The starting design was a nanobody (VHH) modelled against a largely helical surface of the uncharacterized Saccharomyces cerevisiae protein YDL144C. All structures and outcomes described here came from computational prediction rather than experiment.

Target sequence: MSRILVIGAGGVGVITALSLWLKKESDVSLVVRSDYDRVLKHGYTIESCDYGRLEGWRPHHIYSSVEDAASAADNQGYNYIVVTTKNIIDGPVNSRVSNIIRPVLEKNKELHGPQLTTHILLVQNGIDIEKEIWAEFPREQYRYTVLSGIQLIGSTKIGSGHISQVGQDHLSCGAFDPQDAAAIQAANDFVRMYSNEGQNFVEFDPRVRYSRWKKLLYNAAINTSTALVGLDVPRCLEFGVNKKSTEIEVFHPAMREIIAIAASEGIIIEEEFITMFTEITRKKVFKPSMCVDCEKGQLMELEVILGNPIRIAKRNGVATPTLSILYNLLVLVQAKLKERKGLLKFDEKTATLVDE

Starting binder sequence: EVQLVESGGGLVKPGGSLRLSCAASGFTFSSYAAAWFRQAPGKEREFVSAISSGGRTVYADSVKGRFTISRDNAKNSLYLQMNSLRAEDTAVYYCAAKYPKTYNWGQYDYWGQGTLVTVSS

Folding the sequences together gives this model.
């Protein structure tokens, strides 16, 4: 029976833990930070379009931190680490994925040495998100695979210990390195452990990098634009000049730039997806996740969605006039959020940033 | 031995046309995505155009409408038809190929030595 540690107890993380728990093939642990005491005492209340209504639910184990999960007396090592947190690489150092997972990797190595391969599943947006893992954990010293999870789900924490899932759970899981047989096997095994007999949709993704670049068309053009202006997608489209300028002058050019960047990395994305992603939420009055994060005062996944593709564009000589404007304006929005959180200080007497 | 060999470079006046070729050998070209990059003197290499194994094309904005990438898999060849040439198109042009399943951080696997295109009066 696989031992699985889910890190992140937002709407995505709790439903991920629930789906694995319902299958009854895994020993499921969840890291629950601010809600730990509430969930320990009362469990979760879950209203799920896929899994029904649950009261007082907990996975097999809950912990208040990753360090506690790693140091638990009965810990025999985790086969999977599932990371569902937002990936804010420009945020606090201890919020970086490598630092979050390090206690578990070190404990697995202490307990089993090379006998246990740790499967790290990144259920996070963006591209090049796996590079930090490769850079921080040399393969000579650590035994692991890196897997990609692309999850399309409408799941929200609506209160302490309360989860509302109104959008069906869709997960695509695959190996970042398509030539890594162990990673491919681990991804297929996760798909089986996650699947709940038609209650959700989960599939193996044989082309993880293609899928992430394709999803980036939406994230880099629409998530970013809506976050910048604080509007849902239909309003962005209807409020444009002649009801056309947003898609013609912002969304489509941004998406074309992403397609060119992907092509400069050898990944060819079909132009038909520009129209598909523009239309998929035209009539759905809701705000994409980056817009919601910004309105909640939370840091955005800005670097993995815009920063990383722009850096690739600079390396490969791809012009990004639309993406660069969006990025530089959102850098200012991110700085405003950091200032409000006390992560950035501006000295108003000198009109300069206070260095750390 | 894998080889990509560019040809067709030369001197051309502004507004003129030039056709570059890239001959591929030592691998199954038809299974690879292929691309053209260019590098002007003193500048960084820049992406020009790519074509998938199935013939779908992508162009950099600076060349869209003026350049046409194509491939002939029977001849193991990649082409770049360059029309309405401008002084800023002056560069060494490189052919590149990528097997879609190679994990190398998105970089192209094989590169040619380049062919010089000079656009001047």
């Amino acid at each position: 029976m696989s031992r699985i540690l889910v890190i992140g107890a937002g709407g995505v993380g709790v439903i991920t833990a629930l789906s694995l728990w319902l299958k009854k093939e895994s020993d499921v642990s969840l890291v629950v930070r601010s809600d730990y005491d509430r969930v320990l005492k009362h469990g979760y209340t879950i209203e799920s379009c896929d899994y029904g209504r649950l009261e007082g639910w907990r996975p097999h184990h809950i912990y208040s931190s990753v360090e506690d999960a790693a140091s638990a007396a009965d810990n025999q090592g985790y086969n999977y680490i599932v990371v569902t947190t937002k990936n804010i690489i420009d945020g606090p150092v201890n919020s970086r994925v490598s630092n979050i997972i390090r206690p578990v990797l070190e404990k697995n190595k202490e307990l089993h040495g090379p006998q246990l391969t740790t499967h790290i599943l990144l259920v996070q947006n963006g591209i090049d998100i796996e590079k930090e893992i490769w850079a921080e954990f040399p393969r000579e010293q650590y035994r692991y695979t890196v897997l990609s999870g692309i999850q399309l789900i409408g799941s929200t924490k609506i209160g302490s210990g309360h989860i509302s899932q109104v959008g069906q759970d869709h997960l695509s899981c695959g190996a970042f390195d398509p030539q890594d047989a162990a990673a491919i096997q681990a991804a297929n095994d996760f798909v089986r452990m996650y699947s709940n007999e038609g209650q959700n949709f989960v599939e193996f993704d044989p082309r993880v990098r293609y899928s992430r670049w394709k999803k980036l068309l939406y994230n880099a053009a629409i998530n970013t634009s809506t976050a910048l202006v604080g509007l849902d997608v239909p309003r962005c489209l209807e409020f444009g000049v002649n009801k056309k300028s947003t898609e013609i002058e912002v969304f489509h050019p941004a998406m074309r730039e992403i397609i060119a960047i992907a092509a400069s990395e050898g990944i060819i994305i079909e132009e038909e997806f520009i129209t598909m992603f523009t239309e998929i939420t035209r009539k759905k009055v809701f705000k994409p996740s980056m817009c919601v994060d910004c309105e909640k005062g939370q840091l955005m996944e800005l670097e993995v969605i815009l920063g990383n593709p722009i850096r690739i564009a600079k390396r490969n000589g791809v012009a990004t006039p639309t993406l660069s404007i969006l990025y530089n304006l959102l850098v200012l929005v991110q700085a405003k959020l950091k200032e409000r959180k006390g992560l950035l200080k501006f000295d108003e007497k000198t009109a300069t940033l206070v260095d750390e | 031995e894998v080889q990509l060999v560019e040809s067709g470079g030369g001197l051309v006046k502004p507004g003129g046309s030039l056709r570059l070729s890239c001959a591929a050998s030592g691998f199954t070209f038809s299974s690879y995505a292929a691309a053209w990059f260019r590098q002007a003197p003193g500048k960084e290499r820049e992406f020009v155009s790519a074509i998938s194994s199935g013939g779908r094309t992508v162009y950099a904005d600076s060349v869209k409408g003026r350049f046409t990438i194509s491939r002939d898999n029977a001849k193991n060849s990649l082409y770049l038809q360059m029309n309405s040439l401008r002084a800023e198109d002056t560069a060494v042009y490189y052919c590149a190929a990528k097997y879609p399943k190679t994990y190398n951080w998105g970089q192209y696997d094989y590169w040619g030595q380049g062919t010089l295109v000079t656009v001047s009066s």

Residues are numbered sequentially along each chain, not by an antibody scheme. In the binder's CDR2, V58 lay against target I259, A260, A263 and I268, while S52 met target I268 and R56 met target E270. In CDR3, Y103 hydrogen-bonded to target E130 and W134, W105 rested on target E130 and K131, and Y108 covered target S264 and G266. Binder K98 sat near the similarly charged target R209. The framework also took part: F47 contacted target A263, S264 and V318 and shared a backbone hydrogen bond with target N316, and K64 formed a salt bridge with target E271.

## Mutant 1: V58W

The CDR2 replacement V58W greatly reduced predicted binding. Valine had fitted against target I259, A260, A263 and I268, whereas the tryptophan mutant could not be placed reliably on the target. The indole was probably too large for this hydrophobic patch. The starting design remained the current lead.

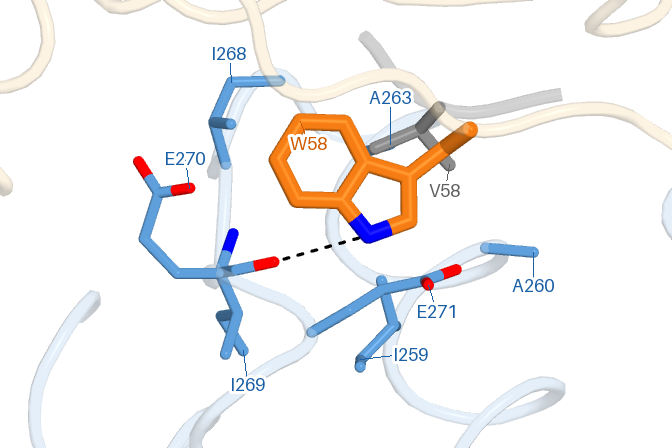
Binder V58W with target I259, A260, A263 and I268, showing the old side chain in gray, the new one in orange and target residues in blue. Each close-up shows one of several predicted models, with close polar atoms joined by dashes; the discussion ignores those that don't recur across predictions.

## Mutant 2: N104D

With N104D in CDR3, predicted binding was sharply reduced. The asparagine had made no consistent contact, while the aspartate formed a backbone hydrogen bond with target R209 and leaned on target I267. Binder K98 also no longer lay near R209. These apparently favorable changes did not explain the loss, and the replacement was discarded.

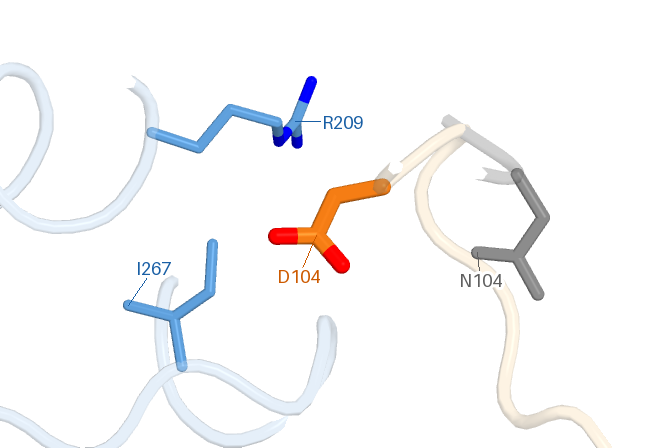
Binder N104D with target R209 and I267, the old binder superimposed on the new pose.

## Mutant 3: W105E

W105E in CDR3 improved predicted binding. Tryptophan's packing against target E130 and K131 gave way to a salt bridge between the glutamate and K131. A flexible, charged side chain may have suited this charged surface better in this version of the loop. The mutant became the current lead.

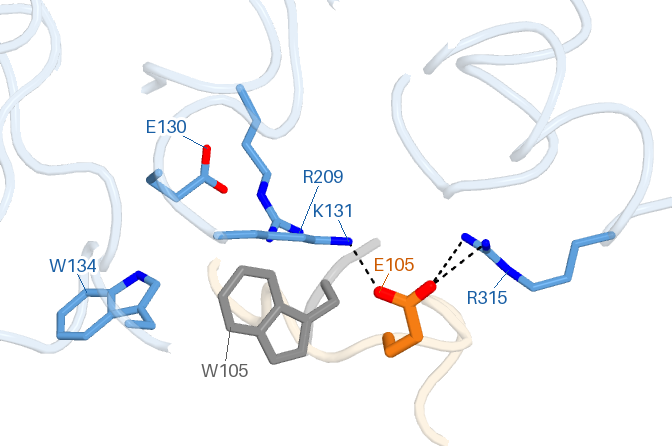
Binder W105E with target E130, K131, W134, R209 and R315.

## Mutant 4: E105R

Reversing the charge with E105R left predicted binding essentially unchanged. The salt bridge to target K131 disappeared, and the arginine lay against target W134. Arginine pairs well with aromatic rings, so one contact may have compensated for the other. The salt bridge was evidently dispensable, although the current lead kept E105.

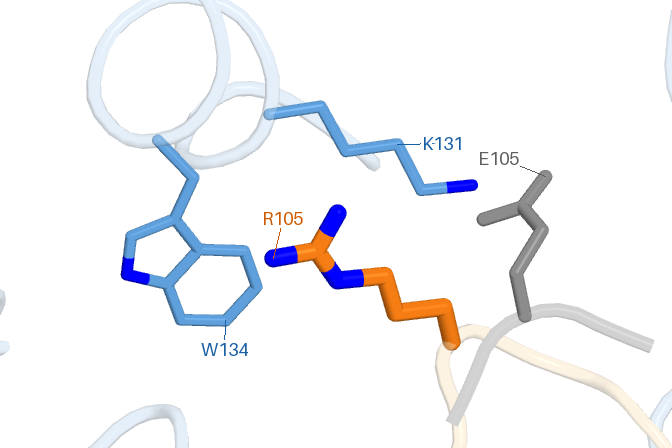
Binder E105R with target K131 and W134, the old binder overlaid on the new pose.

## Mutant 5: K101R, E105W

Predicted binding was greatly reduced by the CDR3 pair K101R and E105W. Binder K101 had only grazed target P178 and Q179, and arginine was similarly peripheral, near target P178, P206 and R207. Tryptophan exchanged the salt bridge for packing against target K131 and W134. Undoing W105E plausibly contributed, but the share due to K101R was unresolved. Neither was kept.

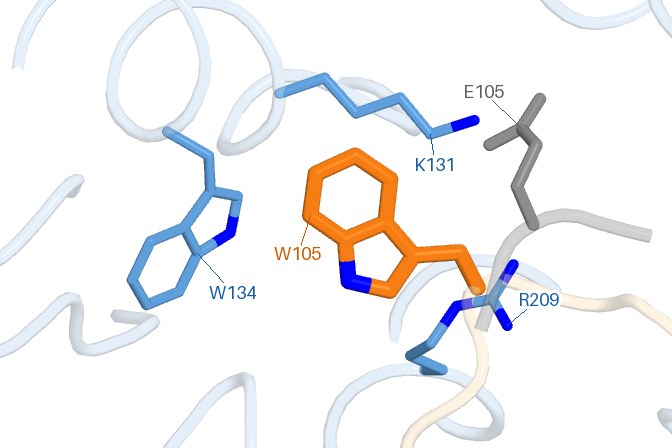
Binder E105W with target K131, W134 and R209, the old binder superimposed on the new pose.

## Mutant 6: N104K, G106Y, Y108W

Together, N104K, G106Y and Y108W in CDR3 reduced predicted binding. Position 104 lost its faint contact with target R209. Where glycine had no stable partner, Y106 hydrogen-bonded to target D128 and R209 and pressed against K131, E265 and I267. At binder position 108, the hydrogen bond to the target backbone moved from A263 to S264.

Elsewhere, binder R56 gained a salt bridge with target E270, but binder Y103 lost target F176 and binder K98 lost target G266. The added bulk may have shifted the loop, though no single replacement could be blamed. The current lead stood.

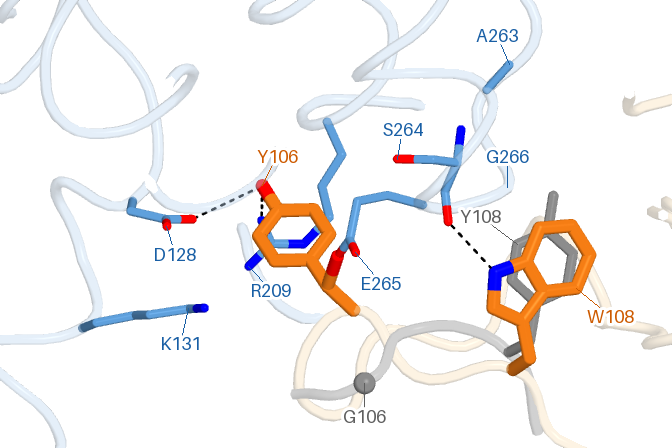
Binder Y108W and G106Y with target D128, K131, R209 and A263 to G266.

## Mutant 7: K101Y, E105W

Combining K101Y with E105W caused a large reduction in predicted binding. No dependable binding mode emerged, so there were no new contacts to compare with binder K101's light touch on target P178 and Q179 or binder E105's salt bridge. As in mutant 5, replacing K101 while restoring tryptophan fared badly, and the pair was dropped.

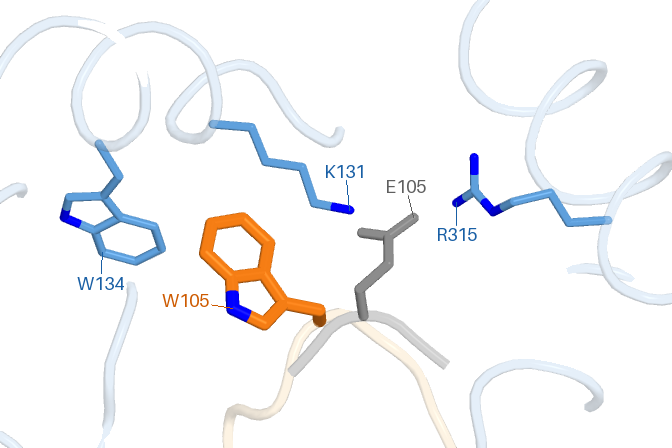
Binder E105W with target K131, W134 and R315.

## Mutant 8: A33V, N104K

A33V in CDR1 and N104K in CDR3 jointly improved predicted binding. Alanine had scarcely reached target G266, whereas valine settled against both G266 and I268. Lysine gave up the asparagine's marginal contact with target R209. Fuller hydrophobic packing by valine was a plausible explanation, although neither replacement was tested alone. Both entered the current lead.

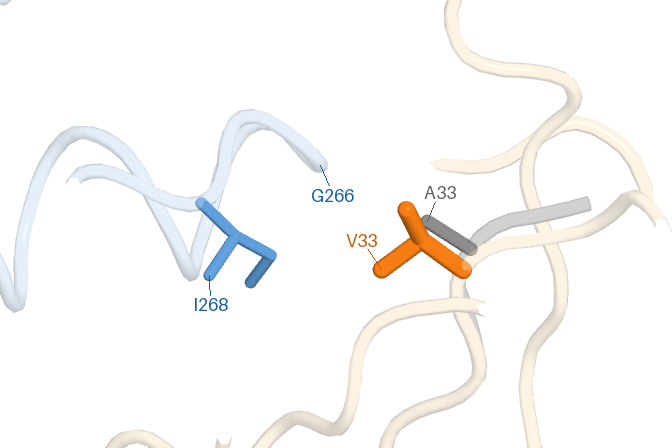
Binder A33V with target G266 and I268.

## Mutant 9: Y99N, E105W, G106H

Predicted binding stayed about level after Y99N, E105W and G106H in CDR3. Neither residue at position 99 engaged the target. In the current lead, E105 no longer held a stable contact, and tryptophan there reached target K131. Histidine, replacing an unengaged glycine, merely brushed target E265 and R315. Binder T102 gained contact with target Q179, while binder K64 lost its salt bridge to target E271. Gains and losses may have cancelled, and the mutant was not retained.

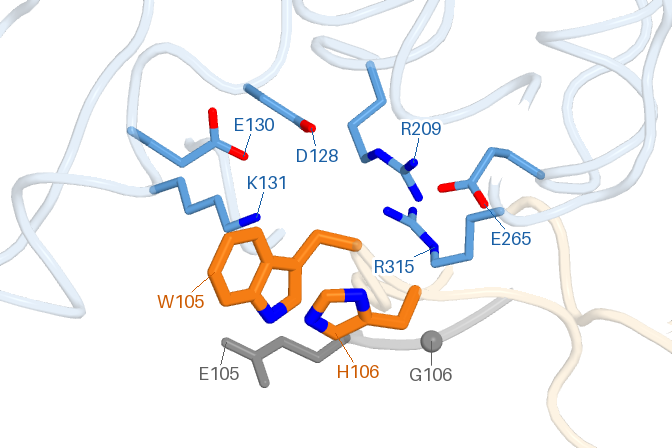
Binder E105W and G106H with target E130, K131, E265 and R315, the old binder overlaid on the new pose.

## Mutant 10: A60V, E105W, Y108W

The framework replacement A60V, with E105W and Y108W in CDR3, improved predicted binding. Position 60 made no lasting contact before or after. Unlike the glutamate, W105 lay across target E130, K131 and W134. Binder Y108 had hydrogen-bonded to the backbone of target A263 and G266; tryptophan bonded to that of S264 and extended its packing to E265.

Binder K98 gained a hydrogen bond to the target E265 backbone, while binder F37 lost contact with target S264. Broader aromatic coverage may have helped, but both tryptophans had also appeared in poorer mutants, suggesting a dependence on context. All three replacements were carried forward.

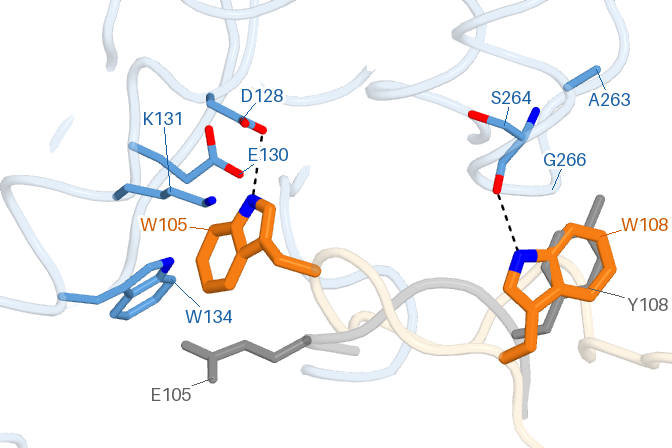
Binder Y108W and E105W with target E130, K131, W134, A263, S264 and G266.

## Mutant 11: S31D, Y99N, G106Y

S31D in CDR1, with Y99N and G106Y in CDR3, made no appreciable difference to predicted binding. Positions 31 and 99 remained unengaged. Y106 preserved the backbone hydrogen bond that glycine now made to target E265, added hydrogen bonds to target D128 and K131, and reached target I312 and R315. Why these additions brought no benefit was unclear, and the current lead was kept.

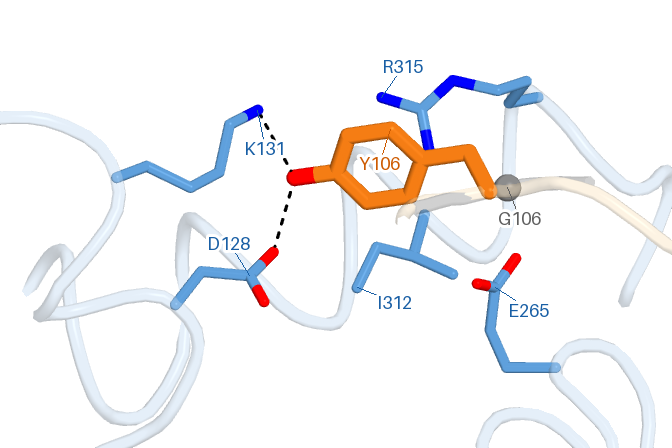
Binder G106Y with target D128, K131, E265, I312 and R315.

## Mutant 12: A50S

A50S in CDR2 strongly reduced predicted binding. Alanine and serine both only skimmed target A263 and I268, and new polar contacts elsewhere did not account for the loss. One possibility was that the hydroxyl shed water beside these nonpolar residues without finding a hydrogen-bond partner. Alanine was retained.

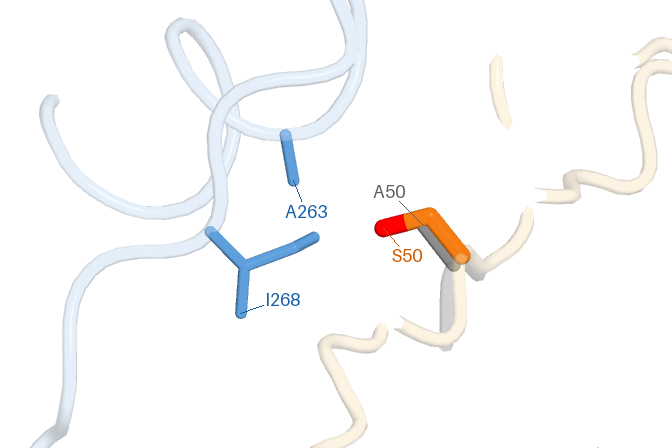
Binder A50S with target A263 and I268.

## Mutant 13: R56N, K98R, G106Y

With R56N in CDR2 and K98R and G106Y in CDR3, predicted binding was effectively unchanged. Asparagine forfeited R56's salt bridge to target E272 and most of its contact with target E270. Binder R98 kept the hydrogen bond to the target E265 backbone and added packing there, but remained a positive charge near target R209. Binder Y106 repeated its contacts from mutant 11. The CDR3 gains possibly offset the CDR2 loss, and none of the replacements was adopted.

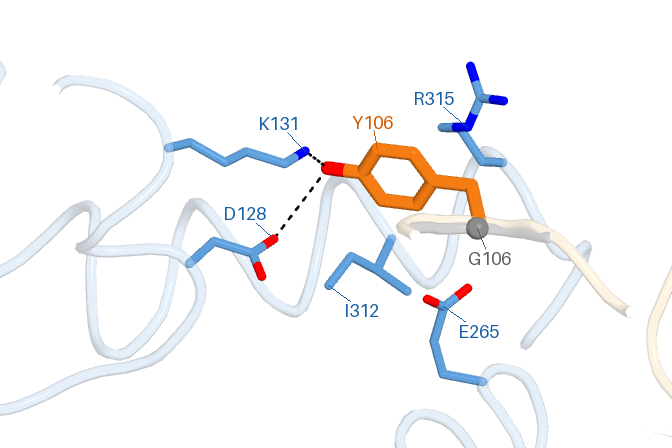
Binder G106Y among target D128, K131, E265, I312 and R315.

## Mutant 14: S31D, Y99N

S31D and Y99N left predicted binding much as it was. Neither position contacted the target consistently before or after, and the pair was not kept. Comparison with mutant 11 suggested that G106Y had also been roughly neutral there.

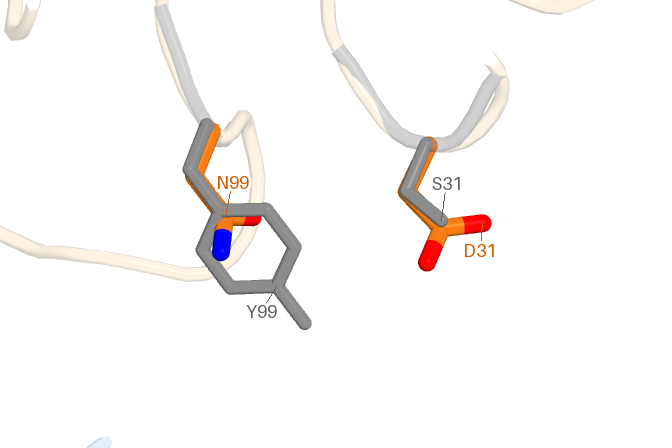
Binder Y99N and S31D, with no target residue near enough to be drawn.

## The final design

Mutant 10 was the best design overall, with greatly improved predicted binding relative to the start and a confidently modelled interface. It carried A33V, A60V, N104K and Y108W, with position 105 returned to its original tryptophan.

Final binder sequence: EVQLVESGGGLVKPGGSLRLSCAASGFTFSSYVAAWFRQAPGKEREFVSAISSGGRTVYVDSVKGRFTISRDNAKNSLYLQMNSLRAEDTAVYYCAAKYPKTYKWGQWDYWGQGTLVTVSS

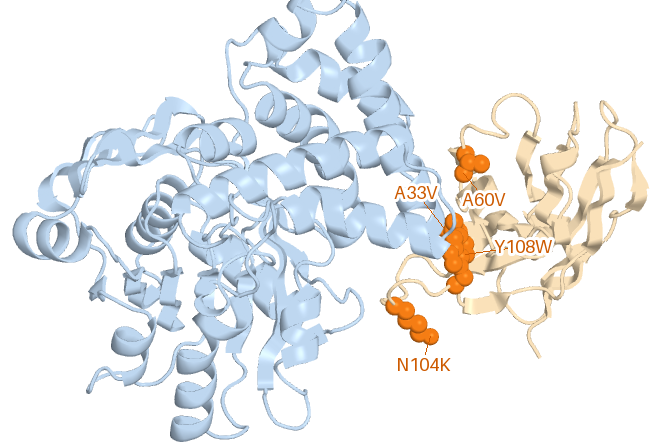
The final complex, with the target in pale blue, the binder in pale orange and side chains differing from the start as orange spheres.

The predictions favored compact, nonpolar binder residues facing target A263 and I268: valine at 33 and 58 and alanine at 50, alongside framework F47. In CDR3, the favored design used aromatics, with Y103 and W105 around target E130 and W134, and W108 along target S264 to G266. Position 105 also accepted either charge in an earlier background. Binder R56 and K64 supplied positive partners for target E272 and E271, although each salt bridge was lost in a combined mutant without evident cost.

The predictions argued against tryptophan at binder position 58, serine at 50, aspartate at 104, and replacing K101 together with E105W. The replacements tried at 31, 99 and 106 offered no evident gain in predicted binding, even when they added contacts.